The target is a helix-turn-helix domain-containing protein from Sphingomonas.

Target sequence: MDSNLTMLAALELAVRRIGGQSATARCRGVSQPTVHNWLRKAKKCPPEHVLGMEAASEVSRHDLRPDLYPREDATPTPAAPPLIEQARS

Starting nanobody, numbered sequentially along the chain: EVQLQESGGGLVQAGGSLRLSCAASGSSSSIYTAGWYRQAPGKQREVVAVIDSEGGAAYVDSVKGRFTISRDNAKNTVYLQMNSLKPEDTAVYYCNVDFEDEDLPDEWGKGTLVTVSS

Here is the predicted structure of the unmutated complex.
């Protein structure tokens, strides 16, 4: 399934859960036409708004932008090796 | 004037399945996006699933893996397949449709009752 199609549907769901485009605009500190353009033109959540939209809507960052926030899958666990809790600790 | 025609509701035992339909066949415009909402007794109407203009879908967490939204553009119809139903899913289900023509207002269905017995 195409991730871009899923991104638009995820954004639409988030906007509807927040209470519509005007409510979303107030929540994110942008104009309502900006939210309209996210939906009709960009068809995905802007990167800088993904985490705020997740917090306000409970739509996962992994659904809003799977290209920026991939889910853990069958590949190795990235939270362990790269940095924070590093495997060597 | 166009009203959406919802069908498929009814009484079902927990664990059962229902398929809801929402037809916008009287509209002058194709469906852009659509959503299914539900309103349980004493609660506000809430969105449960949406489908975008290209068939992509998103769901609230409480229904993920159990509900599937789909569309048939030739029939201008949106569907909600509800599996593994729980008593908590009992509600009046509504569809809401945005049209490709941005000048048309969105449309609501009249609602279809889904009752899930324990």
């Amino acid at each position: 399934m195409d991730s871009n199609l899923t991104m638009l549907a995820a954004l639409e769901l988030a906007v509807r859960r927040i209470g519509g485009q005007s409510a979303t605009a107030r929540c994110r500190g942008v104009s309502q036409p900006t939210v309209h353009n996210w939906l009709r033109k960009a068809k995905k959540c802007p990167p800088e708004h993904v985490l705020g939209m997740e917090a306000a809507s409970e739509v996962s960052r992994h659904d809003l932008r799977p290209d920026l926030y991939p889910r853990e899958d069958a590949t190795p666990t990235p939270a362990a090796p790269p940095l924070i809790e590093q495997a060597r600790s | 004037e166009v009203q959406l025609q919802e069908s498929g509701g009814g009484l079902v035992q927990a664990g059962g399945s229902l398929r809801l339909s929402c037809a916008a066949s009287g509209s002058s415009s194709s469906i852009y996006t659509a959503g299914w909402y539900r309103q349980a007794p004493g609660k506000q109407r809430e969105v449960v699933a949406v489908i975008d203009s290209e068939g992509g879908a998103a769901y609230v967490d409480s229904v993920k893996g159990r509900f599937t939204i789909s569309r048939d553009n030739a029939k201008n119809t949106v569907y909600l397949q509800m599996n593994s139903l729980k008593p908590e899913d009992t509600a009046v289900y509504y569809c809401n449709v945005d049209f490709e023509d941005e000048d048309l207002p969105d449309e609501w269905g009249k609602g279809t009752l889904v009752t899930v017995s324990s």

All structures and binding effects described here are computed, and none has been measured.

## Mutant 1

Is it true that G to N at binder position 56 would leave predicted binding unaffected?

Prediction: No, binding would drop. In the parent (the best design so far), this CDR2 glycine only grazes the target's T6 and A9. The asparagine mutant cannot be placed confidently on the target, perhaps because the loop needs glycine's small size or flexibility. The parent stays.

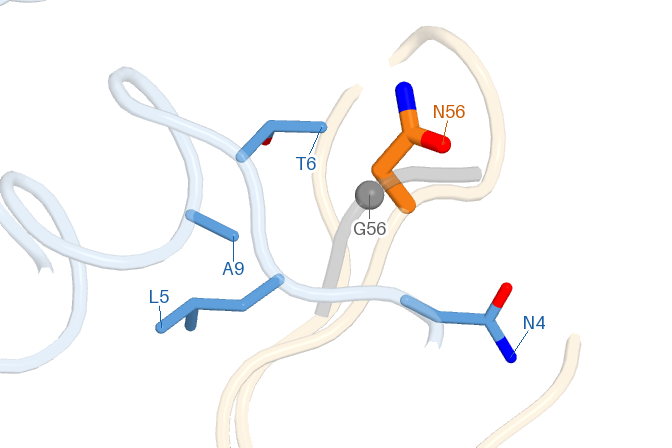
G to N at position 56 near target N4, L5, T6 and A9, with old side chains gray, new ones orange and target residues blue. These views use one predicted model apiece and draw its polar contacts as dashes; the discussion ignores those that don't recur across predictions.

## Mutant 2

How would you characterise the combined effect of Y to Q at position 32, A to W at 58 and D to E at 98?

Prediction: Very unfavourable, as binding suffers greatly. The parent's Y32 (CDR1) hydrogen-bonds to the backbone of target L39 and rests against R40. Its A58 (CDR2) meets target A9 and L13, and its D98 (CDR3) forms a salt bridge with target R16. The mutant has no reliable pose. Tryptophan may crowd the target helix, but no mutation can be singled out, and none is kept.

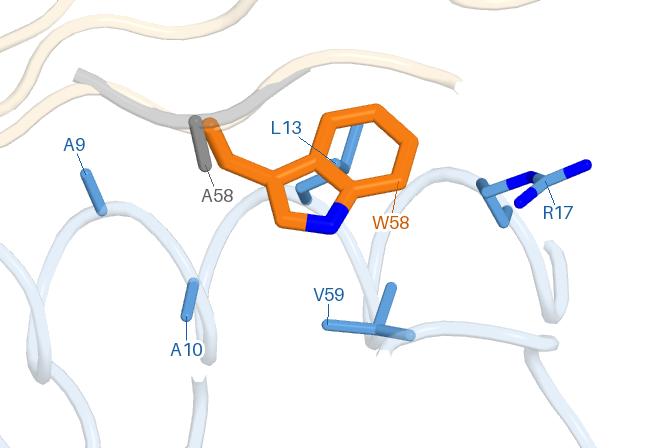
A to W at position 58, overlaid on the parent's pose, near target A9, A10 and L13.

## Mutant 3

Is Y to F at position 32, with V to Y at 50 and D to K at 98, positive, negative or null for predicted affinity?

Prediction: Strongly negative, most likely, so the parent stands. Phenylalanine lacks Y32's hydroxyl, tyrosine enlarges a CDR2 valine nestled against target A9, E12 and L13, and lysine turns the partner of target R16 positive. Any of these could matter, and no dependable complex emerges to separate them.

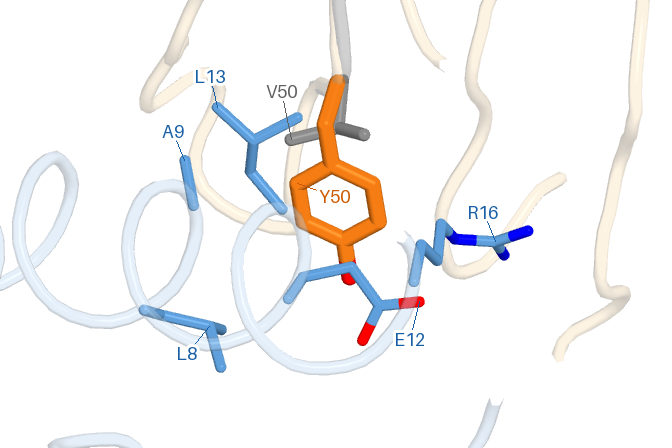
V to Y at position 50, overlaid on the parent's pose, near target A9, E12 and L13.

## Mutant 4

Do S to F at position 53, E to K at 54 and A to I at 58 together improve predicted binding?

Prediction: No, they make it far worse and are dropped. All lie in CDR2. The parent's E54 pairs with target K43, which a lysine would probably repel. The other mutations add bulk where S53 brushes target L8 and K43, and where A58 meets the helix. The mutant's placement is uncertain, so these remain possible causes only.

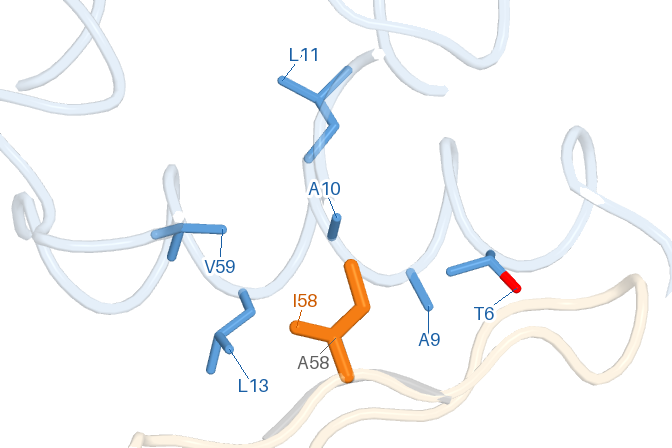
A to I at position 58, overlaid on the parent's pose, near target A9, A10 and L13.

## Mutant 5

Is it true that Y to S at position 32, T to P at 33 and D to R at 98 would leave predicted binding unaffected?

Prediction: No, binding would fall sharply, and the parent remains. Serine gives up the ring lying against target R40. Proline constrains CDR1 where T33 lightly touches target E12 and R16. Arginine might suit the negative E12, but it also faces the positive R16. Without a trustworthy pose, their contributions are unknown.

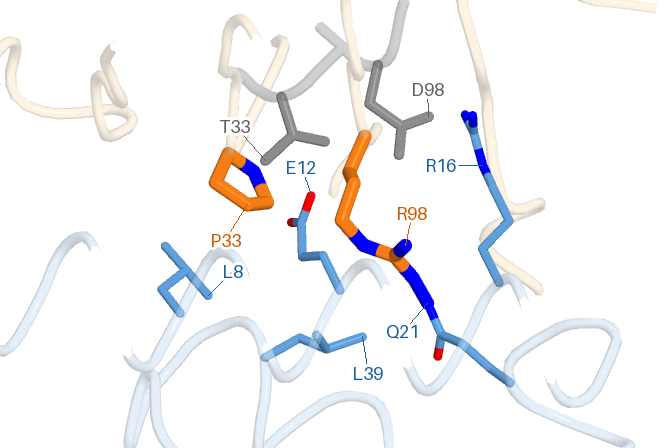
D to R at position 98 and T to P at 33, near target E12, R16 and L39.

## Mutant 6

How would you characterise the effect of D to Q at position 52, S to Y at 53 and A to V at 57?

Prediction: Unfavourable, as binding suffers. The parent's D52 sits against target L8 and A9 and hydrogen-bonds to the A9 backbone, while S53 and A57 make only glancing contact. A longer glutamine might miss that bond, though all three CDR2 residues grow and the mutant finds no convincing position. It is set aside.

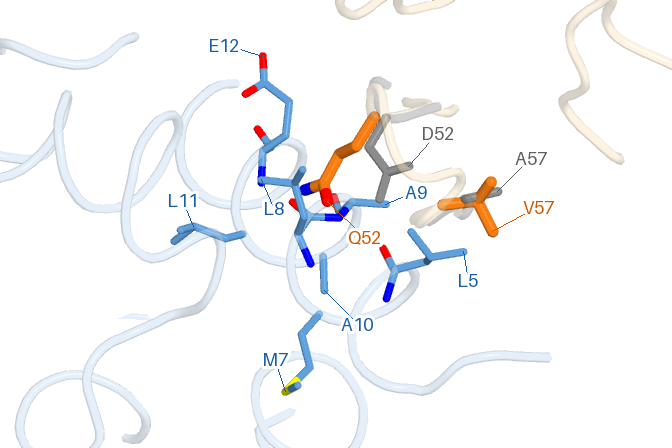
D to Q at position 52 and A to V at 57, overlaid on the parent's pose, near target L8 and A9.

## Mutant 7

Is S to F at position 53, alone, positive, negative or null for predicted affinity?

Prediction: Negative, most likely. Serine just reaches target L8 and K43, and although a ring might seem a good partner for leucine, no firm pose results. Together with the tyrosine in mutant 6, this suggests that aromatic bulk fits poorly here. S53 stays.

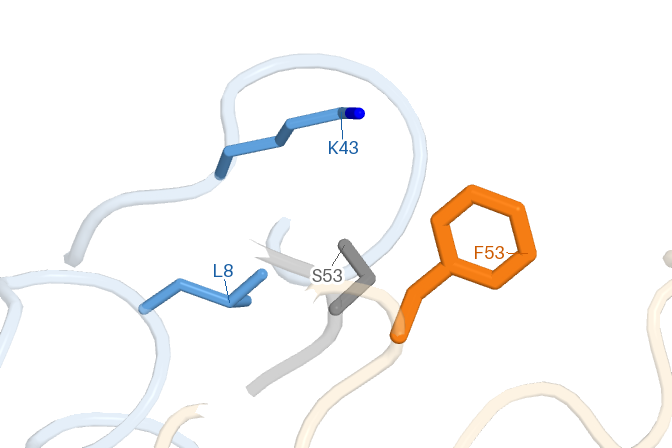
S to F at position 53, near target L8 and K43.

## Mutant 8

Does A to L at position 58 improve predicted binding?

Prediction: No, it makes binding worse. Alanine's methyl group lies against target A9 and L13. Leucine is also hydrophobic, yet the mutant has no well-defined placement, which points to size as the likely problem. The parent keeps A58.

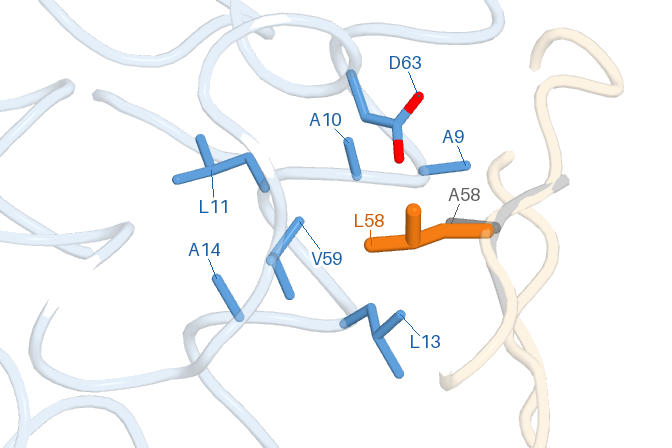
A to L at position 58, overlaid on the parent's pose, near target A9, A10 and L13.

## Mutant 9

Is it true that A to I at position 58, alone, would leave predicted binding unaffected?

Prediction: No, binding would drop, and alanine again stays. Isoleucine branches closer to the backbone than leucine but likewise yields no credible pose against target A9 and L13. The larger loss in mutant 4 may reflect E to K at 54, several penalties adding up, or both.

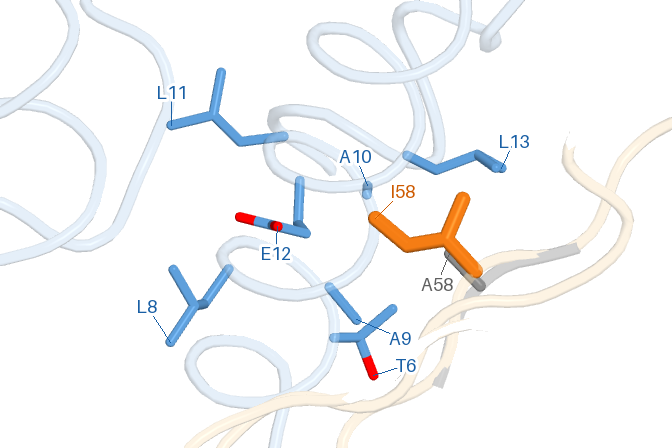
A to I at position 58, overlaid on the parent's pose, near target T6, A9 and L13.

## Mutant 10

How would you characterise the effect of G to L at position 56, A to K at 58 and F to L at 99?

Prediction: Very unfavourable, as binding suffers badly and the pose becomes unreliable. The parent's F99 (CDR3) scarcely meets target R40. The other mutations enlarge small residues beside target A9, echoing earlier losses at those positions, though their shares cannot be separated. Nothing carries forward.

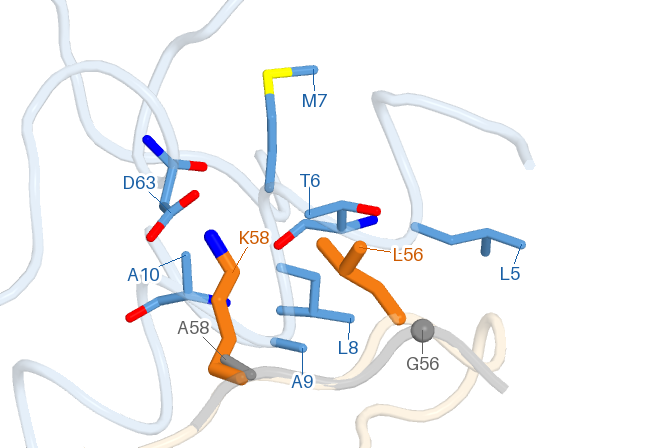
A to K at position 58 and G to L at 56, overlaid on the parent's pose, near target T6, A9 and A10.

## Mutant 11

Is E to W at position 102 positive, negative or null for predicted affinity?

Prediction: Strongly positive, most likely. This CDR3 glutamate forms a salt bridge with target R40. Tryptophan gives that up but lies against both R40 and H36, flat side chains that suit an aromatic ring. The binder's D98 also switches its salt bridge from R16 to R40, and its E100 backbone gains a hydrogen bond to R40. Reaching H36 and rearranging around R40 plausibly explain the gain. This mutant becomes the parent.

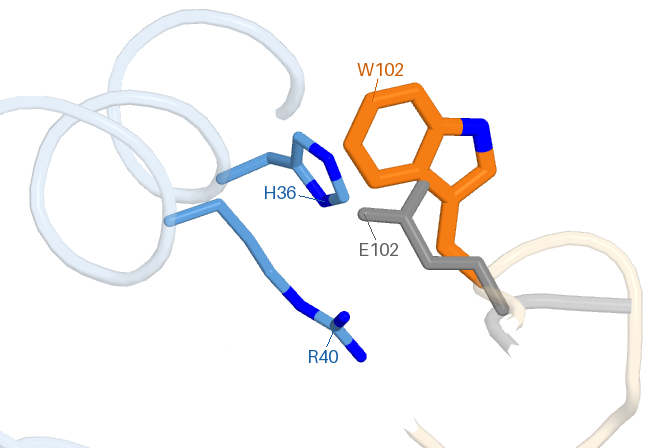
E to W at position 102, near target H36 and R40.

## Mutant 12

Do A to T at position 57, D to S at 98 and W to D at 102 together improve predicted binding?

Prediction: Yes. T57 retains the parent's backbone hydrogen bond with target N4 and adds a hydrogen bond to target D2. S98 loses the R40 salt bridge but removes a negative charge near target E12. D102 replaces ring packing with a hydrogen bond to H36 and a salt bridge to R40, so polar contacts can apparently serve this pair too. The credit cannot be divided, and all three mutations enter the new parent.

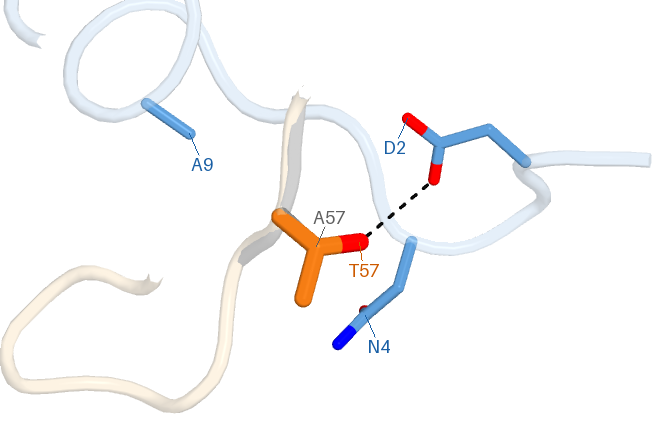
A to T at position 57, near target D2, N4 and A9.

## Mutant 13

Is it true that Y to R at position 32, Y to R at 59 and D to E at 102 would leave predicted binding unaffected?

Prediction: Yes, essentially unaffected, so the parent is retained. R32 gains a salt bridge with target E12, but loses the L39 hydrogen bond and puts positive charge beside R40. In CDR2, R59 trades packing on target D2 for a salt bridge, and hydrogen-bonds to the target's M1 backbone. E102 keeps the R40 bridge and leans on H36. Meanwhile, binder T33 loses its hydrogen bonds to E12 and R16, and V50 shifts contact from A9 to R16. Gains and losses seem to cancel.

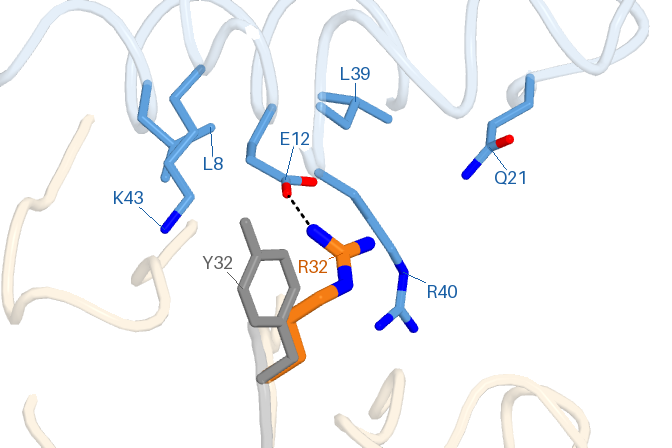
Y to R at position 32, near target E12, L39 and R40.

## Mutant 14

How would you characterise the effect of T to N at position 33, G to W at 35 and D to N at 102?

Prediction: Very unfavourable, as binding suffers heavily and no secure pose remains. The parent's T33 hydrogen-bonds to target E12 and R16, and asparagine may not match its geometry. Tryptophan adds great bulk where G35 (CDR1) skims R16, and neutral N102 cannot form a salt bridge with R40. Each is a suspect, and none is adopted.

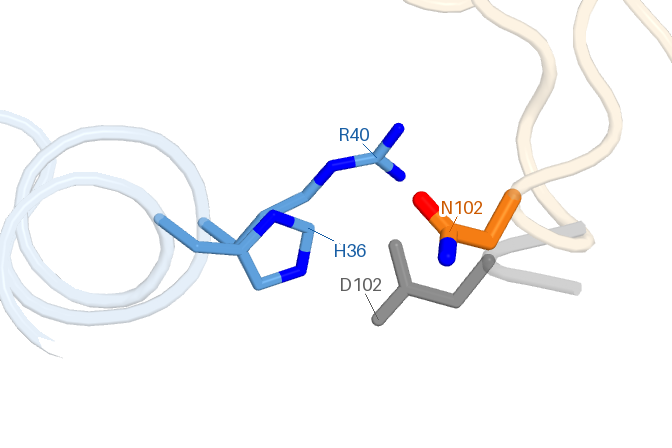
D to N at position 102, overlaid on the parent's pose, near target H36 and R40.

## Mutant 15

Is Y to F at position 59 positive, negative or null for predicted affinity?

Prediction: Null, most likely. Tyrosine rests against target D2, whereas phenylalanine loses that contact and only brushes L13. Neither the hydroxyl nor the D2 packing appears essential. The parent keeps Y59.

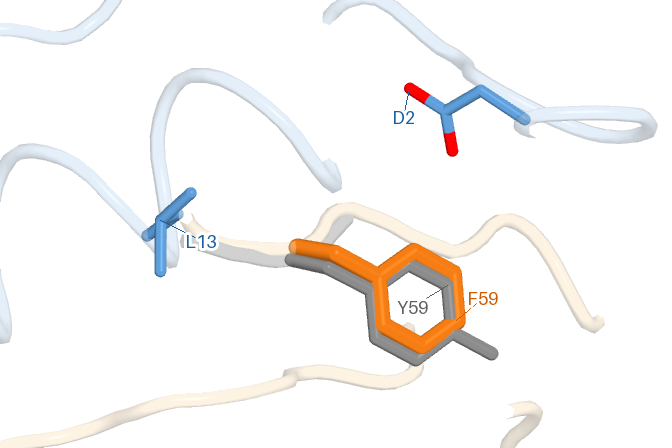
Y to F at position 59, near target D2 and L13.

## Mutant 16

Do T to A at position 57, S to D at 98 and F to W at 99 together improve predicted binding?

Prediction: No, they are roughly neutral, and the parent stays. A57 loses the hydrogen bond to target D2 but keeps the backbone link to N4. D98 regains a salt bridge with R40 while sitting near the like charge of E12. W99 makes the same backbone hydrogen bond to R40 as F99. Since two of mutant 12's mutations are undone at little cost, D102 may have driven that gain, although W99 could mask a loss.

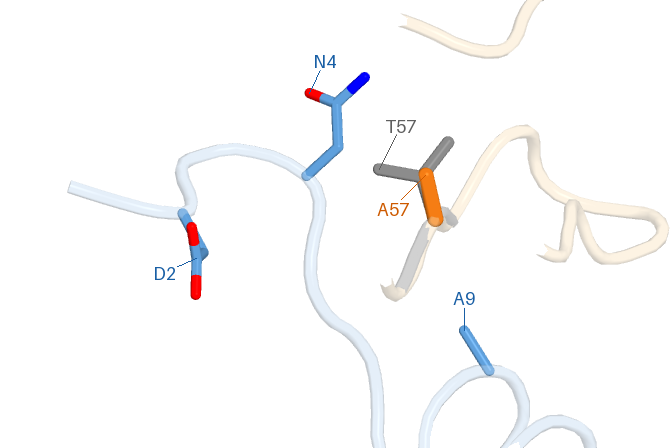
T to A at position 57, near target D2, N4 and A9.

## The design and its target

Mutant 12 is the best design overall, with a confidently modelled interface and far better predicted binding than the start. Its net mutations are A to T at position 57, D to S at 98 and E to D at 102.

Final sequence: EVQLQESGGGLVQAGGSLRLSCAASGSSSSIYTAGWYRQAPGKQREVVAVIDSEGGTAYVDSVKGRFTISRDNAKNTVYLQMNSLKPEDTAVYYCNVSFEDDDLPDEWGKGTLVTVSS

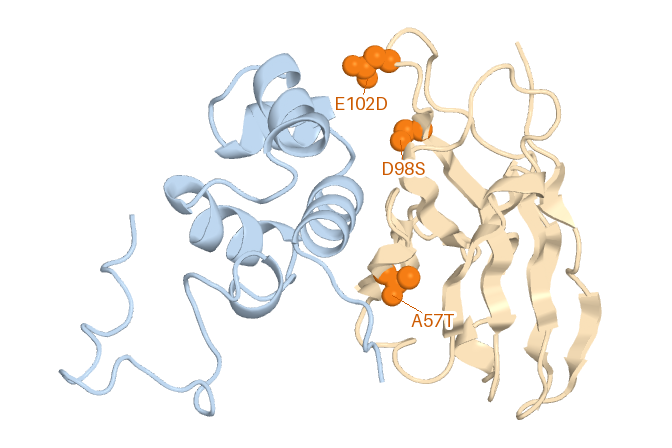
The final complex, with the target pale blue, the binder pale orange and side chains that differ from the start as orange spheres.

Along the target helix spanning L8 to R17, the predictions favor compact hydrophobic contacts from binder V47, V50, A58 and V60. Polar partners accompany them: D52 for the A9 backbone, T33 for E12 and R16, and Y37 and N96 for R16. Several of these are never mutated alone, so their roles rest mainly on modelled contacts.

At target H36 and R40, the predictions favor a residue at binder position 102 that engages both, whether aromatic or acidic, with aspartate in the best design. Y32 and the CDR3 backbone also hold R40. Positions 57, 59, 98 and 99 tolerate some variation.

The predictions argue against enlarging A58, replacing G56 or putting an aromatic ring at 53. Positive charge at 54 or 98 and bulk at 35 or 50 also look risky, though that evidence comes only from combined mutations.